The site on this target, a DUF2524 domain-containing protein from Bacillaceae, is a helical surface where glutamates and polar amides lie among leucines and other nonpolar residues. A binder has to cover the greasy parts while giving partners to the polar groups it takes out of water. The binder here is a nanobody, and both chains are numbered sequentially, without an antibody numbering scheme. Every effect described rests on a computer model of the interface, so structures and outcomes alike are predicted rather than measured.

Target sequence: MATRQSVENCLQQCEEVLRIASDEYTQGAKQEHYNDESYIEAQGLLQTAANEIETLVASGNLQQREQLKLMRNQIQQMQHNMIVLNR

Starting nanobody: QVQLVESGGGSVQAGGSLRLSCAASGRNLRLYNLAWFRQAPGKERENVAVILGLSGIAYYAESVKGRFTISRDNAKNTVYLQMNSLKPEDTAVYYCAAGLGDPRTYREPERYDYWGQGTQVTVSS

A model of the two together, with the target as the first chain:
Amino acid sequence: MATRQSVENCLQQCEEVLRIASDEYTQGAKQEHYNDESYIEAQGLLQTAANEIETLVASGNLQQREQLKLMRNQIQQMQHNMIVLNR
Amino acid sequence: QVQLVESGGGSVQAGGSLRLSCAASGRNLRLYNLAWFRQAPGKERENVAVILGLSGIAYYAESVKGRFTISRDNAKNTVYLQMNSLKPEDTAVYYCAAGLGDPRTYREPERYDYWGQGTQVTVSS
């Protein structure tokens, strides 16, 4: 069951996930810091975010679904970037 | 380096209650899915409950729905399982687990990267 609080929590935490992933992506692009564990963890966080968004989209109201879809696009773009940059 | 330590297990009579705790160290697990599993002698390990890291939505095995409650305290990096109306069938070793995974398969043990050593729960009739 998706509540309005669950959707708000998810969106807020997805912003945090994007910040974490963006930091790892930036470090990977510069090769200043080689830490496969944290990069892989960031990819895992992005995947969890994508999965929870899919679960919530089905049960949100119109505005919530639009917010979730916009976040999904950002998550998917970062997933793509991190795959193309590295392995 | 990541450690999960369960506590709160023990022996109770049927109808009783126990509260399990699982404290994590070595990594902040606030965005992870956290779960409780259990394994009775001669049986396969089964998911009891899971709480999702982002949304906070909880899911329960049908056999414990209405009796057990999973919760998390991210400030203490700890997950809890409140077990009420315990039955002899709840007797098992209970494990906490943490992982990142697909909500459609959050119940599968292979979706969890970190596991505790387990705590025994025994419910006598």

At the start, the nanobody's CDR1 forms salt bridges from Arg27 to target Glu37 and Glu41, and from Arg30 to target Glu16. CDR2 lies against the target's Ser6, Cys10, Gln13, Cys14, Ala49 and Glu52, and CDR3 against its Gly44, Leu45 and Asn51. Each round changes the working design, the best nanobody so far, and is compared with it.

## Round 1: positions 52 and 102

L52A in CDR2 and D102N in CDR3 together make predicted binding weaker. Binder Leu52 rests against target Glu52, which alanine hardly reaches, while Asn102 keeps the aspartate's contact with target Asn51. Binder Gly53 gains a backbone hydrogen bond to Glu52. Lost leucine packing is a plausible cause, though neither change is tested alone. Both are dropped.

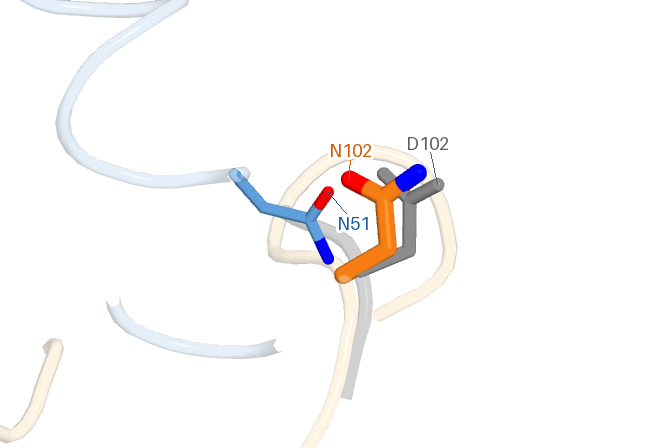
D102N beside target Asn51, with the old side chain in gray, the new one in orange and target residues in blue. These views use one predicted model apiece and draw its polar contacts as dashes; the text counts only contacts that most of the models share.

## Round 2: positions 27, 30, 53 and 100

With R27H, R30Y, G53H and L100Q, spread over all three CDRs, predicted binding is much weaker. The model cannot place this variant reliably, so its contacts are unknown. The changes remove the arginines that pair with target glutamates, add bulk at Gly53 and put a polar group where Leu100 meets target Gly44 and Leu45. Any could contribute, and none is kept.

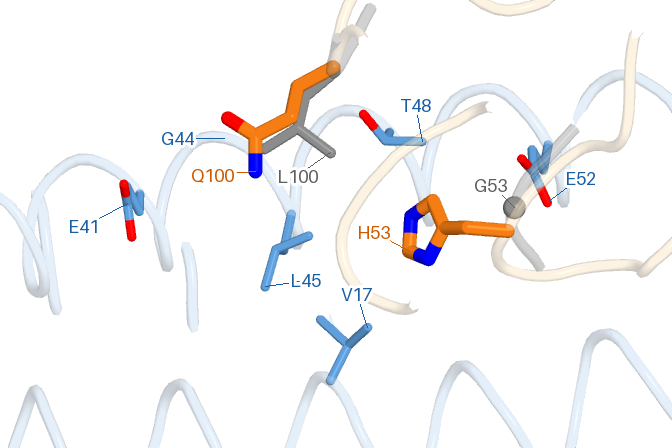
L100Q and G53H with target Val17, Glu41, Gly44, Leu45, Thr48 and Glu52.

## Round 3: position 32

Y32F in CDR1 gives much weaker predicted binding. Binder Tyr32 lies against target Glu41 and hydrogen-bonds to it, whereas phenylalanine holds no lasting contact with the target. The two differ only by a hydroxyl, which suggests that this bond to the carboxylate anchors the ring. Tyrosine stays.

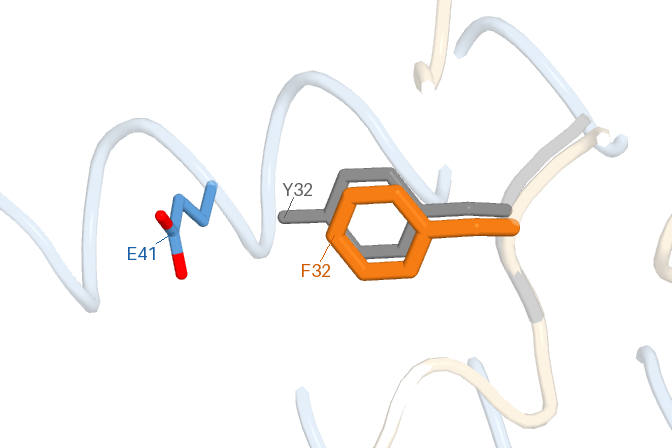
Y32F beside target Glu41.

## Round 4: positions 34 and 56

L34M in CDR1 and G56R in CDR2 make predicted binding stronger. Position 34 stays out of contact with either side chain. Arg56 reaches target Asn9, which glycine does not, while binder Leu54 loses its packing against target Cys10. The added reach may help, but an indirect effect of methionine is also possible. Both changes enter the working design.

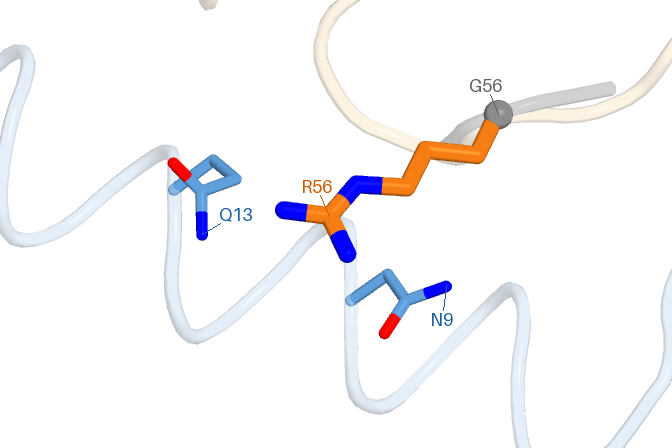
G56R with target Asn9 and Gln13.

## Round 5: positions 54 and 100

After L54I in CDR2 and L100A in CDR3, predicted binding is much weaker. Ile54 keeps the leucine's contact with target Gln13 and backbone hydrogen bond to Glu52, but trades packing on Ala49 for Cys10 and Glu52. Ala100 gives up target Gly44 and Leu45 and only grazes Thr48. Elsewhere, binder Leu31 gains target Val17 and binder Ser55 loses target Ser6. Uncovering nonpolar surface probably costs something, though the changes cannot be separated. Both leucines remain.

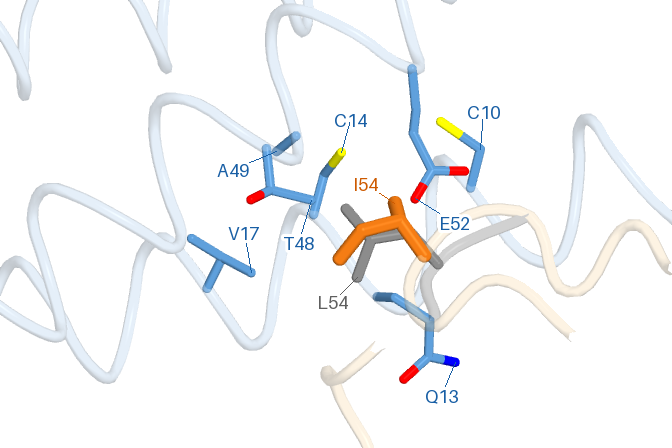
L54I with target Cys10, Gln13, Cys14, Val17, Thr48, Ala49 and Glu52.

## Round 6: position 33

N33T in CDR1 yields stronger predicted binding and is carried forward. Binder Asn33 only brushes target Thr48 and Glu52, and threonine brushes Glu52 alone, so the contacts do not explain the gain. The branched side chain might help set the shape of the loop.

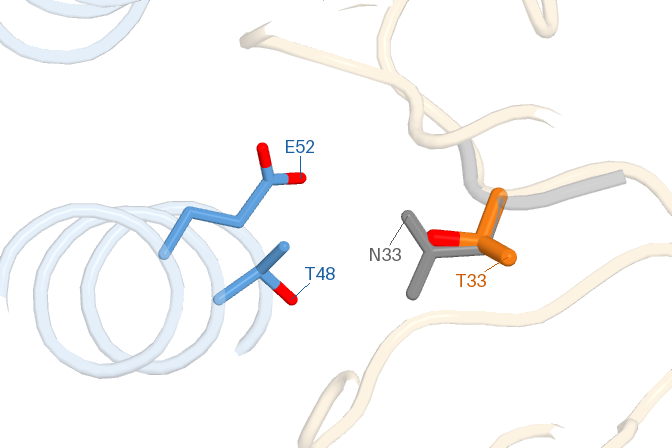
N33T with target Thr48 and Glu52.

## Round 7: position 52

L52K in CDR2 leaves predicted binding much weaker. Lysine lies against target Glu52 as leucine does, but forms no salt bridge despite the opposite charges. Binder Leu54 gains a backbone-to-backbone hydrogen bond with target Cys10, and binder Ser55 loses its packing on target Ser6. Leucine's nonpolar bulk seems to suit this spot better than an unpaired charge, and it stays.

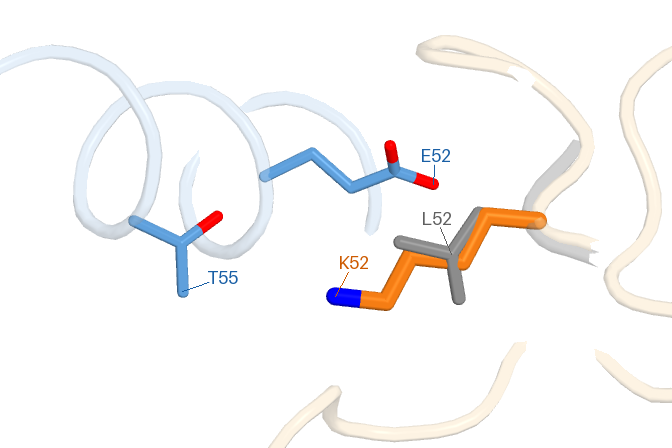
L52K with target Glu52 and Thr55.

## Round 8: positions 55 and 56

When S55A and R56K are made together in CDR2, predicted binding is much weaker. Binder Ser55 packs against target Ser6, makes backbone hydrogen bonds to Asn9 and Glu52, and bonds to Glu52 through its hydroxyl. Alanine retains only the backbone bond to Glu52. Lys56 touches Asn9 as arginine does, so the serine is the likelier source of the loss. Neither change is kept.

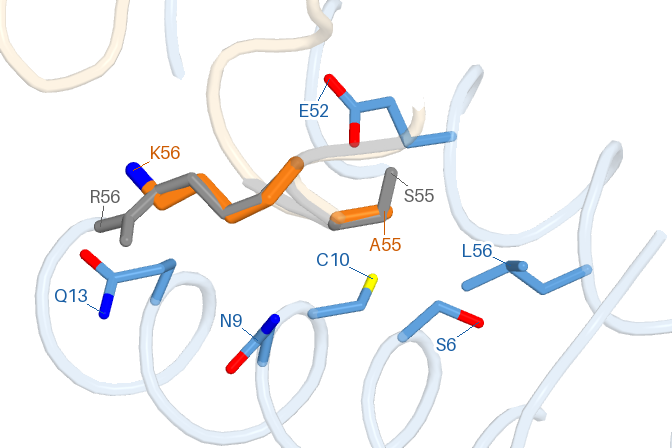
S55A and R56K with target Ser6, Asn9, Cys10, Gln13, Glu52 and Leu56.

## Round 9: positions 30, 31, 54 and 55

R30E and L31W in CDR1, with L54F and S55N in CDR2, give much weaker predicted binding. No trustworthy arrangement of the complex emerges. Glu30 would face target Glu16 with a like charge in place of a salt bridge, and aromatic rings may be too large where the two leucines flank target Gln13. The set is discarded with no single cause identified.

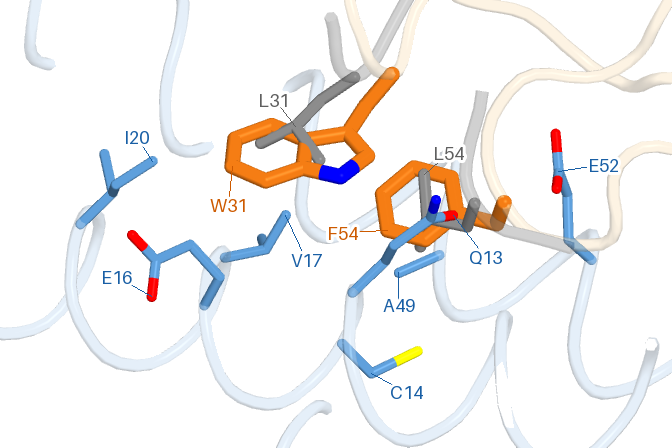
L54F and L31W with target Gln13, Cys14, Glu16, Val17, Ile20, Ala49 and Glu52.

## Round 10: positions 106, 110, 111 and 113

Y106R, E110S, R111Q and D113N, all in CDR3, make predicted binding stronger. None of these positions holds a contact with the target before or after, but binder Leu100 gains a backbone hydrogen bond to target Thr48. The loop may settle differently, or the more positive net charge may suit the acidic site. All four join the working design, with the credit undivided.

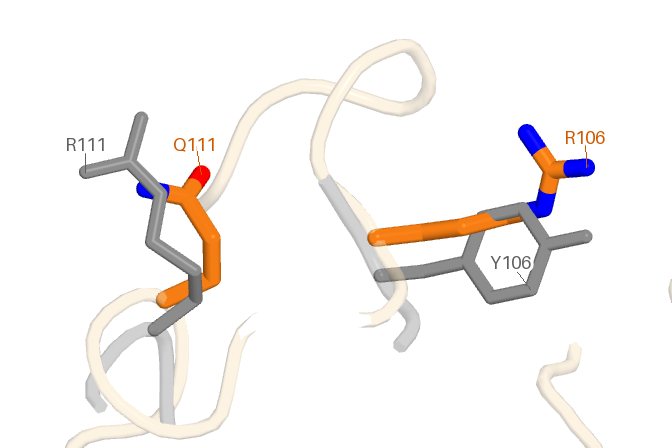
Y106R and R111Q, with no target residue near enough to draw.

## Round 11: positions 59 and 100

Y59F in CDR2 plus L100E in CDR3 results in weaker predicted binding. Position 59 loses only a faint contact with target Met1. Glu100 still meets target Gly44 but loses the Leu45 packing and the backbone bond to Thr48, although binder Tyr32 picks up Leu45 and binder Leu54 picks up target Cys14. A carboxylate is probably a poor match for this nonpolar patch. Both changes are dropped.

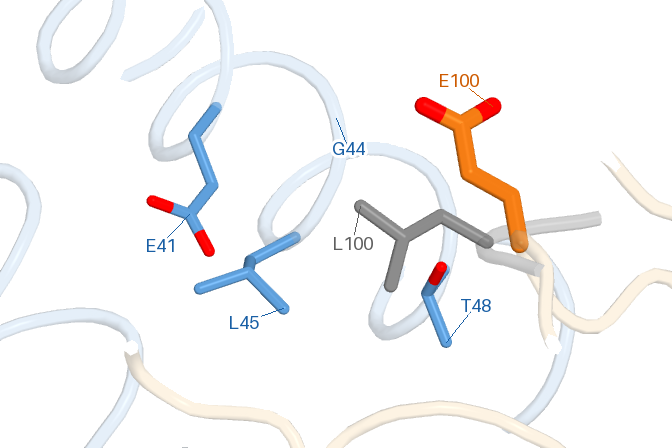
L100E with target Glu41, Gly44, Leu45 and Thr48.

## Round 12: position 104

R104S in CDR3 leaves predicted binding about the same. Binder Arg104 only skims target Asn51 and Thr55, and serine makes no persistent contact, so little appears to depend on this side chain or its charge. The working design keeps arginine.

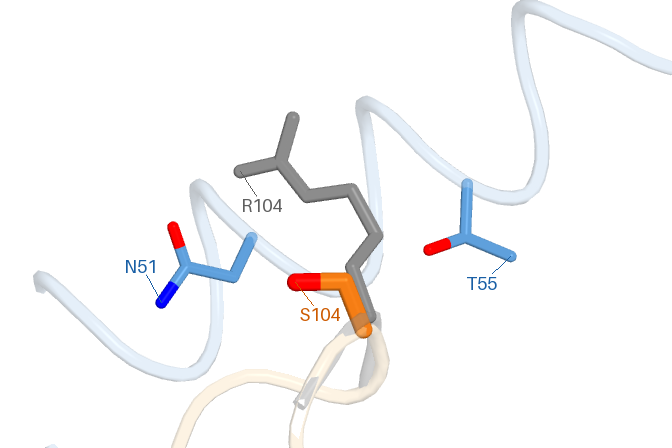
R104S with target Asn51 and Thr55.

## Round 13: positions 30, 53, 55 and 102

With R30Y, G53H, S55Q and D102N, across the three CDRs, predicted binding is much weaker. The model finds no dependable placement. Binder Arg30 by now hardly meets target Glu16, so a lost salt bridge is an unlikely explanation. Larger residues at Gly53 and Ser55 could crowd CDR2 against target Glu52, but that remains an inference. None is retained.

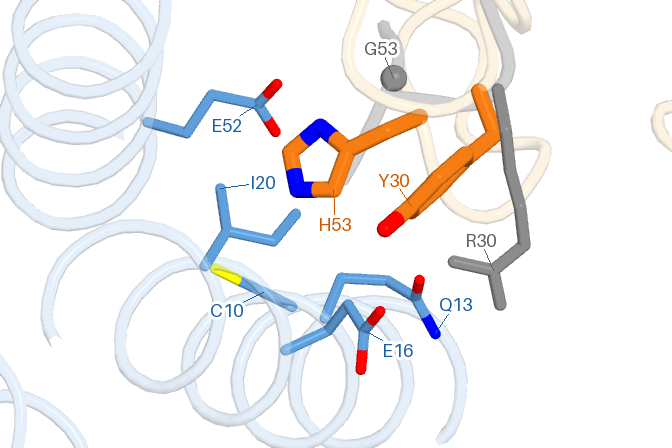
G53H and R30Y, with the variant laid onto the earlier design's pose, beside target Cys10, Gln13, Glu16, Ile20 and Glu52.

## Round 14: positions 30, 31, 52 and 103

R30K and L31D in CDR1, L52F in CDR2 and P103G in CDR3 produce much weaker predicted binding. The variant's position on the target is uncertain. Asp31 puts a charge where leucine meets target Gln13 and Leu45, while Gly103 removes the proline ring that lies against target Asn51 and Glu52 and may loosen the loop. The effects cannot be untangled, and all four are dropped.

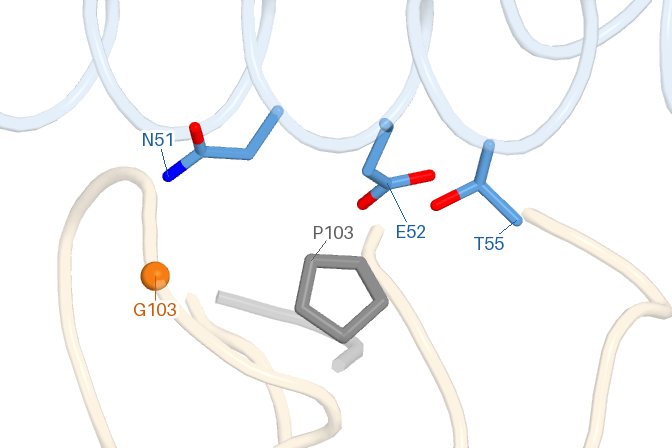
P103G, with the variant laid onto the earlier design's pose, beside target Asn51, Glu52 and Thr55.

## Round 15: position 31

L31A in CDR1 makes predicted binding weaker. Binder Leu31 packs against target Gln13 and Leu45, while alanine only grazes Val17, Leu45 and Thr48. Binder Leu54 adds contacts with target Cys14 and Glu52, and Leu100 with Thr48, but these apparently do not make up for the missing bulk. Leucine is retained.

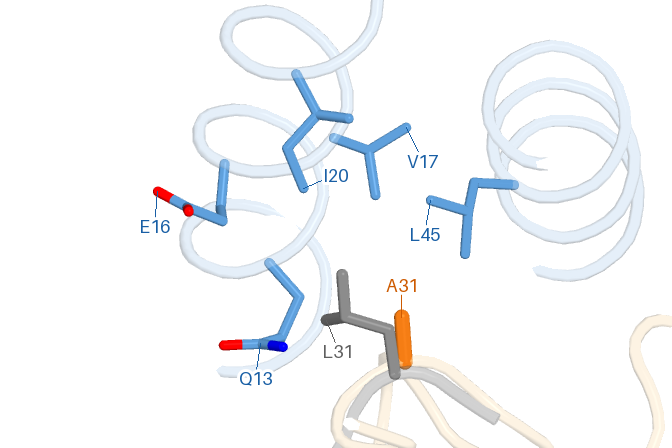
L31A with target Gln13, Glu16, Val17, Ile20 and Leu45.

## Round 16: position 55

S55N in CDR2 gives much weaker predicted binding. Asparagine preserves the serine's contact with target Ser6 and its hydrogen bonds to Glu52, and also reaches Cys10 and Leu56, but loses the backbone bond to Asn9. Binder Leu54 newly touches target Glu52, and Arg56 touches Gln13. The larger amide may push the loop out of place despite these extra contacts. Serine stays.

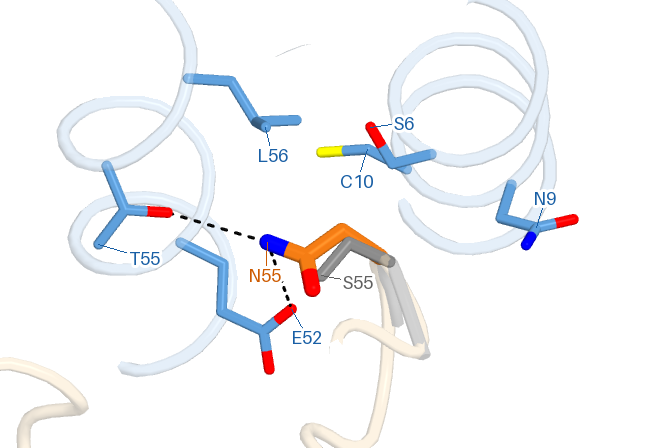
S55N with target Ser6, Asn9, Cys10, Glu52, Thr55 and Leu56.

## Round 17: positions 31 and 53

For L31F in CDR1 with G53V in CDR2, predicted binding is much weaker. Phe31 keeps target Leu45 but trades Gln13 for Val17 and Ile20. Val53 makes a backbone hydrogen bond to target Glu52, which glycine only brushes, and binder Leu54 gains packing there. In CDR3, however, Leu100 loses target Leu45 and Asp102 loses target Asn51, suggesting that the added bulk shifts the nanobody. Neither change is kept.

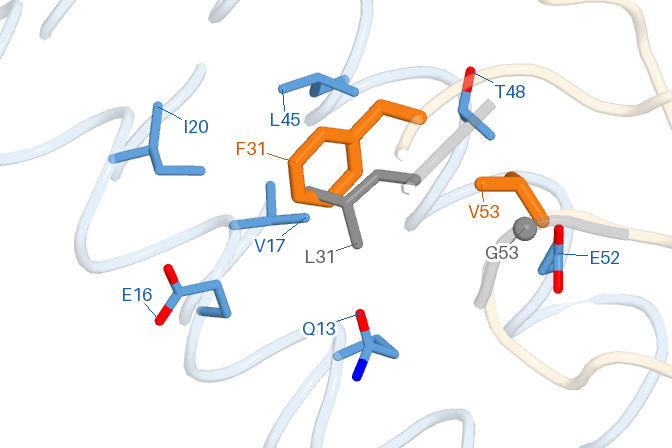
L31F and G53V with target Gln13, Glu16, Val17, Ile20, Leu45, Thr48 and Glu52.

## Round 18: position 58

With A58T in CDR2, predicted binding is essentially unchanged. Neither side chain engages the target, and the new contacts of binder Leu54 with target Val17 and Glu52 bring no evident benefit. Alanine remains.

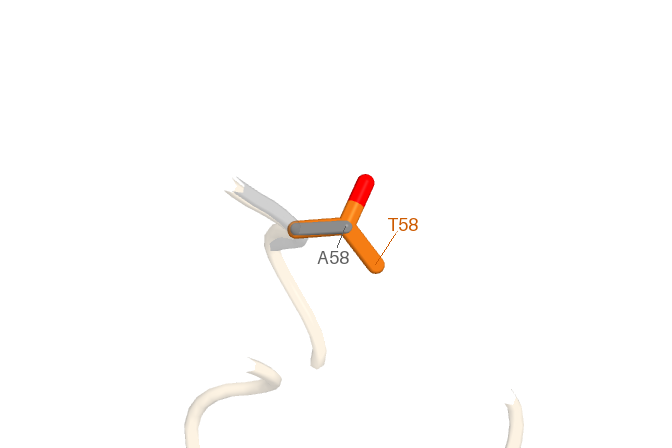
A58T, with no target residue near enough to draw.

## The resulting design

The best design overall is the working design from round 10, carrying N33T, L34M, G56R, Y106R, E110S, R111Q and D113N. Its predicted binding is much stronger than that of the starting nanobody, and its interface is modelled with confidence.

Final nanobody: QVQLVESGGGSVQAGGSLRLSCAASGRNLRLYTMAWFRQAPGKERENVAVILGLSRIAYYAESVKGRFTISRDNAKNTVYLQMNSLKPEDTAVYYCAAGLGDPRTRREPSQYNYWGQGTQVTVSS

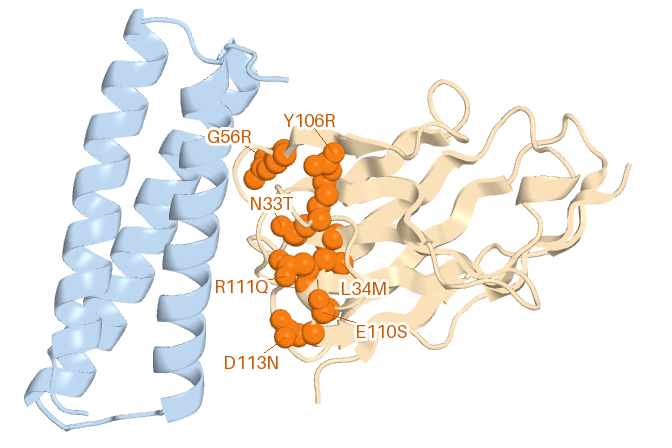
The whole final complex, with the target in pale blue, the binder in pale orange and side chains that differ from the start as orange spheres.

## What this target wants

The predictions favor precise polar partners for the target's glutamates. Binder Tyr32 offers a hydroxyl to Glu41, and the small Ser55 bonds to Glu52 while keeping its backbone bond to Asn9. Binder Arg27 pairs with Glu37 and Glu41, although it is never changed alone.

Around these, they favor medium-sized nonpolar side chains: binder Leu31 against target Gln13 and Leu45, Leu52 against Glu52, Leu54 against Cys10, Gln13 and Ala49, and Leu100 against Gly44 and Leu45. The evidence is most direct at 31 and 52, since 54 and 100 only change alongside other positions. Binder Ile57 on target Ser6, and Asp102 and Pro103 on target Asn51, complete the modelled interface.

The predictions argue against removing the Tyr32 hydroxyl, enlarging Ser55, shrinking Leu31 or putting lysine at 52. Less directly, they disfavor bulk at Gly53 and charges or aromatic rings in place of the contacting leucines. The predicted gains come from positions with little or no initial target contact, which favors preserving the central contacts and varying the loop residues around them.